# Nanobody substitutions against a Bacillaceae M67 family metallopeptidase

Target, an M67 family metallopeptidase from Bacillaceae: MEKEKAAAVKADKFKLKQAQLVMTSHTYQSIVNHCKMELPLEACGILSGKNGTICSIWPMKNMDYSEVSFSMSVHDIEKVFHLIEAKQEQLLAIYHSHPTAPAIPSPGDIKYHNYPELSYIIVSLKNRKPDVRAYKIVSKQVSPLVIKQID

Starting nanobody, numbered sequentially along the chain: EVQLVESGGGLVQPGGSLRLSCAASGFTFKFYTMYWVRQAPGKGLEWVATIDSGGRYTYYVDSVKGRFTISRDNAKKSLYLQMNSLRAEDTAVYYCARRLPFGSYGHSGPDSPDYRGQGTLVTVSS

Structure prediction before any mutation:
Amino acid sequence: MEKEKAAAVKADKFKLKQAQLVMTSHTYQSIVNHCKMELPLEACGILSGKNGTICSIWPMKNMDYSEVSFSMSVHDIEKVFHLIEAKQEQLLAIYHSHPTAPAIPSPGDIKYHNYPELSYIIVSLKNRKPDVRAYKIVSKQVSPLVIKQID
Amino acid sequence: EVQLVESGGGLVQPGGSLRLSCAASGFTFKFYTMYWVRQAPGKGLEWVATIDSGGRYTYYVDSVKGRFTISRDNAKKSLYLQMNSLRAEDTAVYYCARRLPFGSYGHSGPDSPDYRGQGTLVTVSS
């Protein structure tokens, strides 16, 4: 019983098989394109899909209007949740961009993460070639995910 | 309109048990992290327990670990707190609370709810 809470931490510590985050190639490209279009501001959004596969992107307004932070209004989030429900999809991930920082969760990203079941995608635009990384963050522990694109 | 309605409070002897319920409406309950907070007489709000949207991850303040269990039923839009081995120190008004969703600046975690109900009183006394 106590071992269920330790399972995510144990997976990180003992280098179990690295988990995958599966998405369509179209969705992957749409995330990158949205993040580029919002420069120099941080972009953010919500991702949904079916059977654990991300296939829908919901770009969101960054209410911080900031190059180094993001937030989404509760009103806009609730609208997207209704749309995800109407498509009969699952809420699977959130994403945001780092215009000038690497694709690593910041202390703020870790501190404010309150959805441990969701995957967390960071797009760094620090260099010309976008760097896209995915993570799980559970009890402030960060575990990388391998992004697998499918058609 | 968002509503959270708590019930199940009452008077109980030390060592006793109570089960609190919270009925949610007016939002997509299944997508939100939920939690219980309490306010003892003359004190501020104290975070008690958190449960994620899918019900898989639970967190508790140290003083209630092993005695309280948070759970949810997304089909019924309901949140629960099973309280066992109650102590006088658990006397408080208990509130069901919704957490401000991801990326929202200015919040400080589970003790800063975006919405809470009117509460239900739990009194633990011999």

All structures and binding outcomes here are predictions, with no experimental measurements behind them.

## CDR1 and CDR2 at the target's F81 helix and N114–E117 loop

The first candidate changes the binder's F to E at position 31 and G to N at position 54. In silico, its affinity declines sharply relative to the starting parent sequence. Binder F31 rests against target F81 and L91, whereas G54 only grazes target E117. The candidate cannot be placed reliably, but a charge facing that hydrophobic patch is a plausible cause.

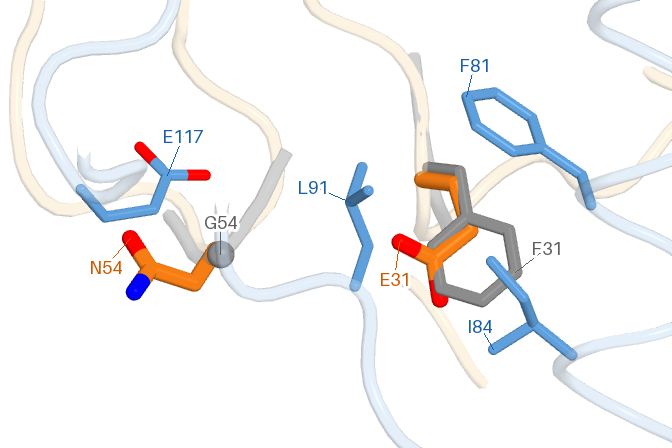
Binder F to E at 31 and G to N at 54 (old side chains gray, new orange), with target F81, I84, L91 and E117 (blue). The close-ups each come from a single predicted structure, whose polar contacts are dashed; the text goes by what most predictions agree on, which may be fewer bonds.

As for T to N at position 28 with D to W at position 52, the binder ends up binding worse in the prediction. N28 trades threonine's contacts with target E78, F81 and H82 for a hydrogen bond to E85. W52 lies against target N114 and P116, while binder T33 loses its bond to the N114 backbone. Either substitution could be responsible.

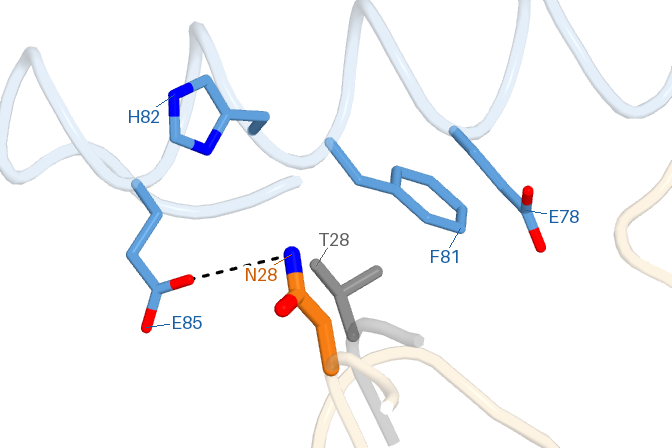
Binder T to N at 28, with target E78, F81, H82 and E85.

With T to V at position 28 and F to V at position 31, the modelled binder appears to bind far less tightly. No dependable structure emerges. Valine lacks both the hydroxyl that T28 offers target E78 and the ring that F31 sets against target F81 and L91.

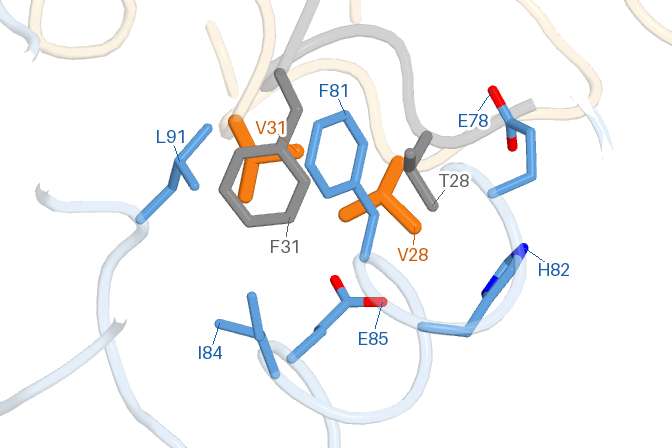
Binder T to V at 28 and F to V at 31, with target E78, F81, H82, I84, E85 and L91.

On changing Y to H at position 32 and Y to L at position 59, predicted binding suffers greatly. H32 keeps the hydrogen bond to target E78 but loses the packing against F81, and position 59 is peripheral before and after. The smaller ring at 32 may cover the helix poorly, though the contacts hardly explain so large a decline.

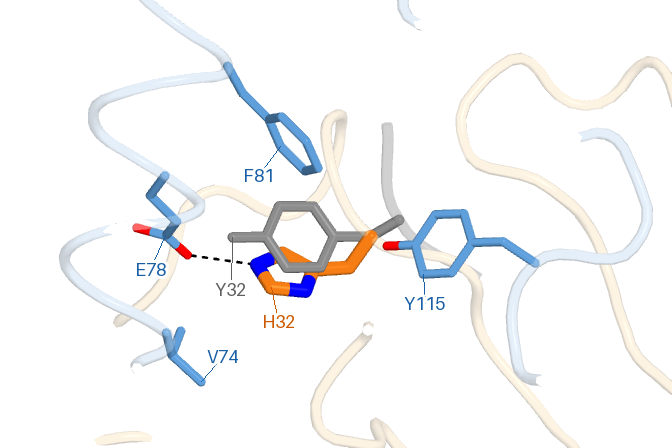
Binder Y to H at 32, with target V74, E78, F81 and Y115.

Against the parent sequence, R to Y at position 56 likely ties on computed binding. The arginine only brushes target E117, and the tyrosine finds no lasting partner. Binder Y105 gains contacts with target M63, M72 and S73 without evident benefit, so the starting sequence remains the parent.

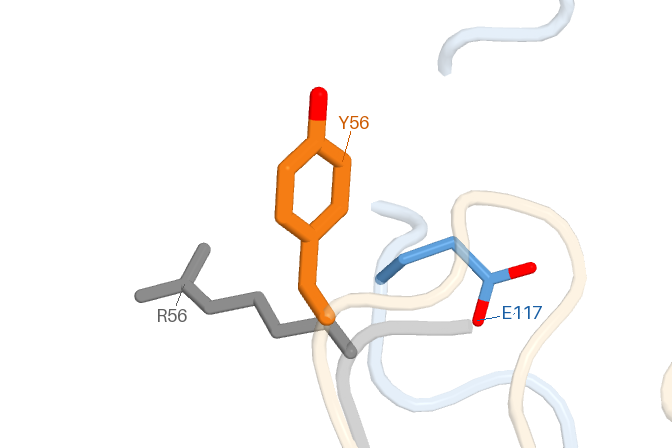
Binder R to Y at 56, with target E117.

Changing T to N at position 33 and D to S at position 52 is predicted to leave the binder binding more tightly. N33 keeps the hydrogen bond to the target's N114 backbone and packs against Y115 in place of a backbone bond. S52 hydrogen-bonds to target E117, as does the backbone of binder G55. Removing an acid from beside that glutamate plausibly relieves repulsion, although neither substitution is tested alone. Both are carried forward.

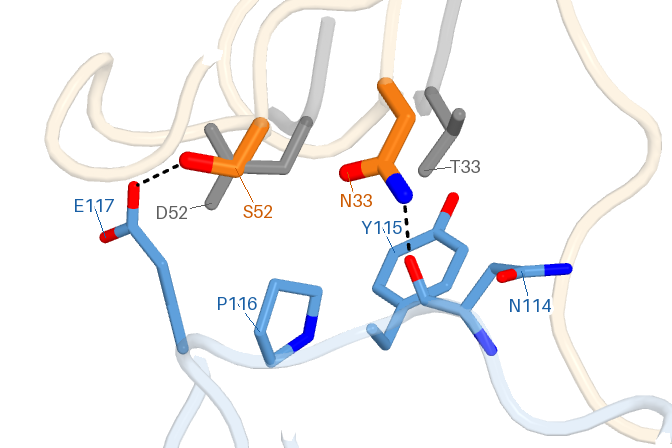
Binder T to N at 33 and D to S at 52, with target N114, Y115, P116 and E117.

The next candidate has T to V at position 28 alone, and in silico its affinity improves over the parent sequence. Valine gives up the hydrogen bonds to target E78 and lies against F81, H82 and E85. This may free E78 for its new salt bridge with binder R98. V28 is kept, and its success suggests that valine at 31 caused the earlier decline, albeit in a different parent.

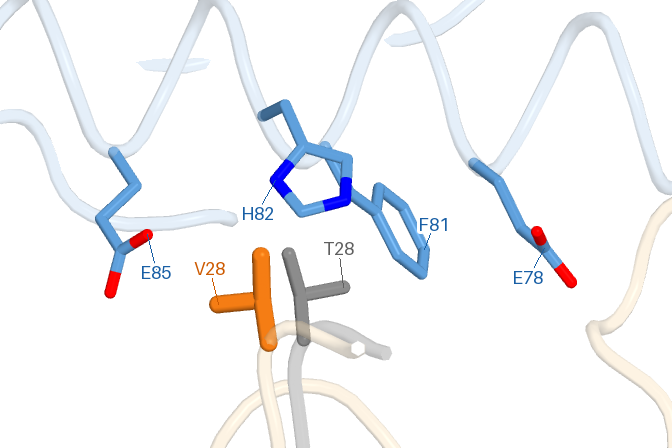
Binder T to V at 28, with target E78, F81, H82 and E85.

As for V to H at position 28 with Y to H at position 57, the binder is expected to bind worse. H28 hydrogen-bonds to target E78, but the binder's R98 salt bridge disappears, along with the F31 backbone bond to target Y115. H57 retains target P116 while losing E117 and V138. Losses at either site could outweigh the added contacts.

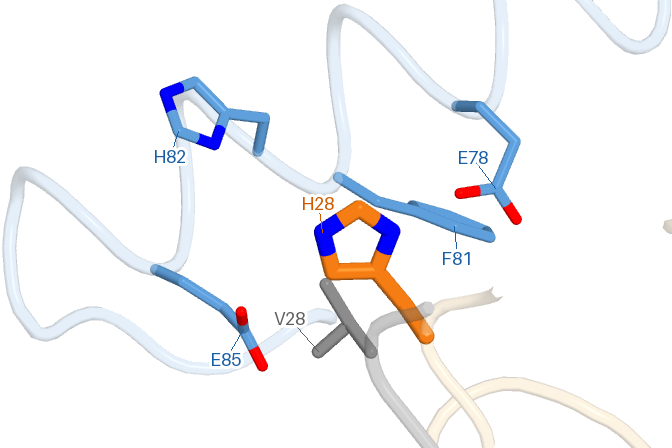
Binder V to H at 28, with target E78, F81, H82 and E85.

## CDR3 and CDR2 around target M72 and E117

With S to R at position 104, the modelled binder appears to bind about as tightly as before. Serine skims target M72 and V74, and arginine is similarly loose near target S69, F70, S71 and Y112. Binder G103 loses its backbone bond to M72 at no apparent net cost. The parent sequence is retained.

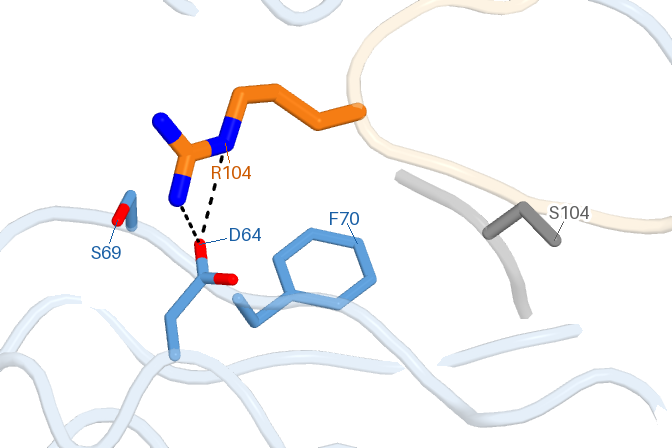
Binder S to R at 104, the old binder overlaid on the new pose, with target D64, S69 and F70.

On changing R to G at position 56, predicted binding is essentially unaffected. In this parent, R56 forms both a salt bridge and a backbone hydrogen bond with target E117. Glycine keeps only the latter, suggesting that the side chain is dispensable. The candidate is not adopted.

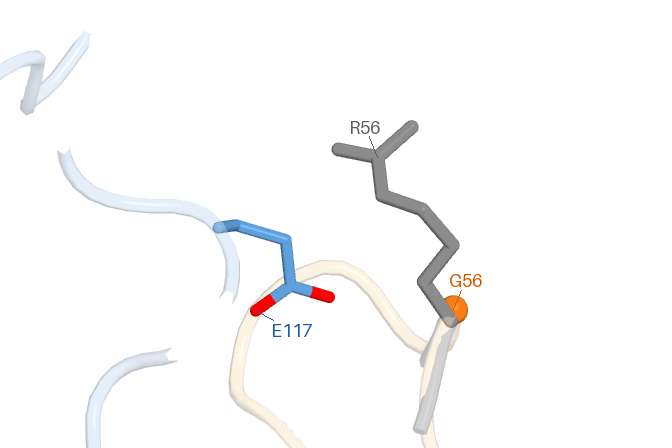
Binder R to G at 56, with target E117.

Against the parent sequence, R to G at position 56 combined with G to F at position 103 likely wins on computed binding. F103 preserves the backbone bond to target M72 and adds a ring against M72, I77, I94, Y115 and L118. The binder shifts, its F102 leaves target I94, and its Y32 regains a hydrogen bond to target E78. Because G56 alone is neutral, the gain probably comes from phenylalanine filling this hydrophobic site. Both substitutions are carried forward.

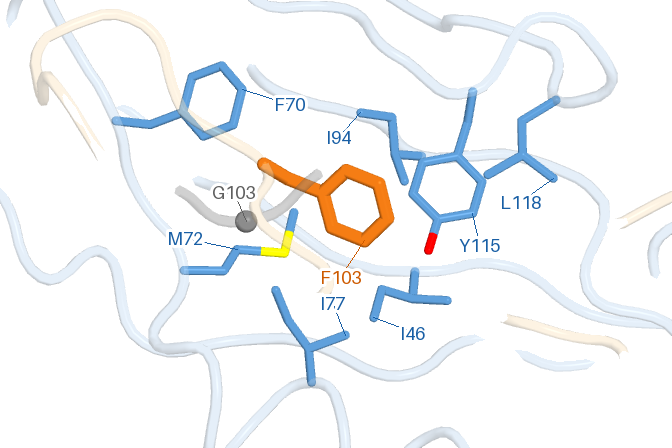
Binder G to F at 103, with target I46, F70, M72, I77, I94, Y115 and L118.

Changing F to S at position 103 and P to V at position 110 is predicted to leave the binder binding less tightly. The small, polar serine keeps none of phenylalanine's contacts, and binder Y32 loses target E78. Neither residue at 110 engages the target steadily, so the missing ring is the likelier cause.

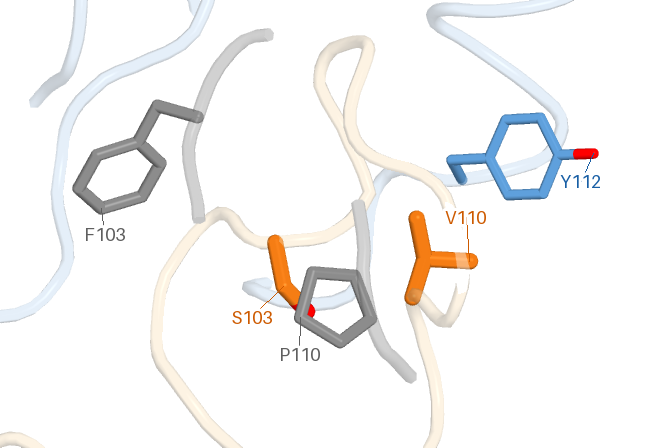
Binder F to S at 103 and P to V at 110, the old binder overlaid on the new pose, with target Y112.

For S to A at binder position 112, affinity in silico is on par with the parent sequence, which is retained. Neither side chain has a stable target contact, which may explain the tie, although binder S104 loses its bond to the target's F70 backbone.

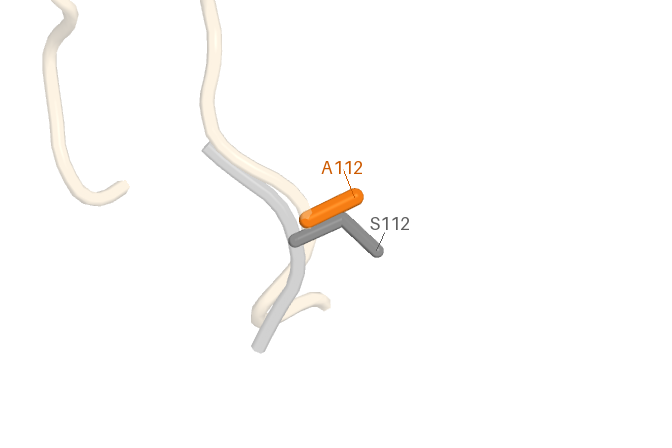
Binder S to A at 112, with no target residue near enough to draw.

## The three CDRs along the target's helix and N114–E117 loop

As for R to S at position 99 with P to M at position 101, the binder ends up binding worse in the prediction. S99 loses arginine's packing against target N114. P101 sits against target I77, E78 and F81, whereas methionine only grazes N114 and Y115. Binder Y32 and F103 also lose contacts, so proline's rigidity may help organize the site, but the two substitutions are not separated.

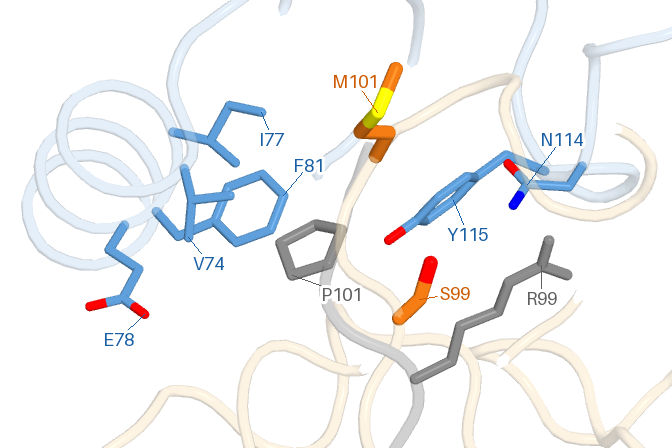
Binder P to M at 101 and R to S at 99, with target V74, I77, E78, F81, N114 and Y115.

With G to D at position 56, the modelled binder appears to bind about as tightly. The backbone bond to target E117 persists, and new packing against that glutamate may offset the repulsion between the two acids. Glycine stays in the parent sequence.

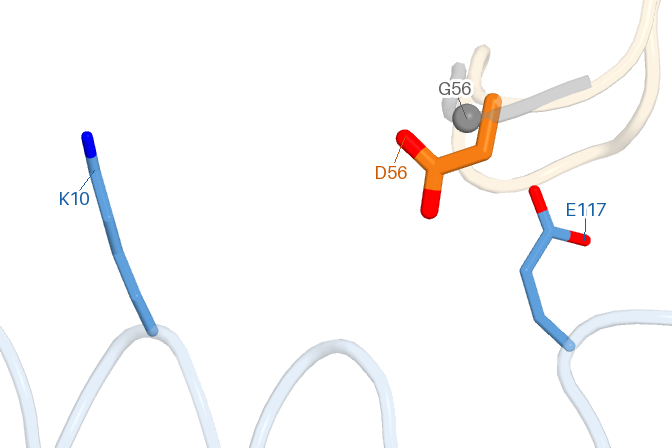
Binder G to D at 56, with target K10 and E117.

On changing F to I at position 31 and H to Y at position 107, predicted binding suffers. I31 still meets target F81 but no longer reaches I84 or L91. Y107 exchanges histidine's hydrogen bond to target D64 for packing against target Y112. The binder also shifts and loses the R98 salt bridge. Both substitutions may contribute, and neither is kept.

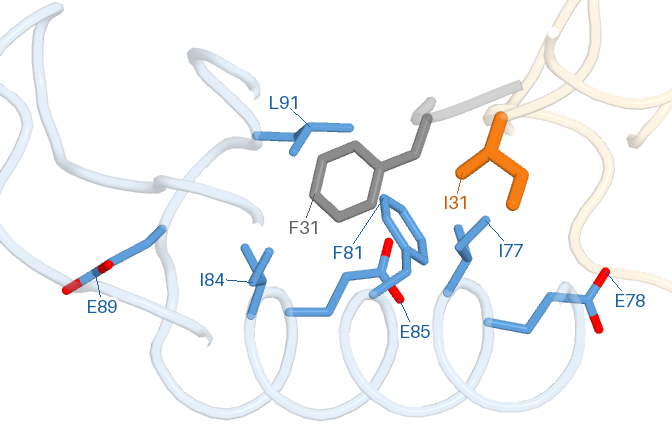
Binder F to I at 31, with target I77, E78, F81, I84, E85, E89 and L91.

## The interface as a whole

The best design carries V28, N33, S52, G56 and F103, and is predicted to bind far better than the starting nanobody.

Its sequence: EVQLVESGGGLVQPGGSLRLSCAASGFVFKFYNMYWVRQAPGKGLEWVATISSGGGYTYYVDSVKGRFTISRDNAKKSLYLQMNSLRAEDTAVYYCARRLPFFSYGHSGPDSPDYRGQGTLVTVSS

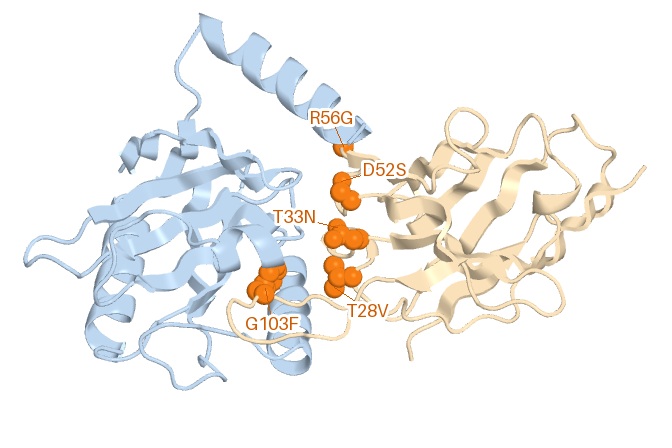
The final complex, with the target pale blue, the binder pale orange and side chains that differ from the start as orange spheres.

The predictions favor aromatic binder residues on two hydrophobic patches: F31 against target F81, I84 and L91, and F103 among target M72, I77, I94, Y115 and L118. Along the target helix they favor a small hydrophobic V28, with Y32 and P101 covering F81 and R98 pairing with target E78. At the target's N114–E117 loop they favor neutral hydrogen-bonding residues at binder positions 33 and 52, with Y57 packed alongside.

Binder positions 56, 104 and 112 tolerate the substitutions tried, even an acid at 56. The predictions disfavor replacing the rings at 31 and 103 with smaller or charged side chains, and giving up the contacts of Y32, Y57, R99, P101 or H107, although these cautions rest largely on paired substitutions.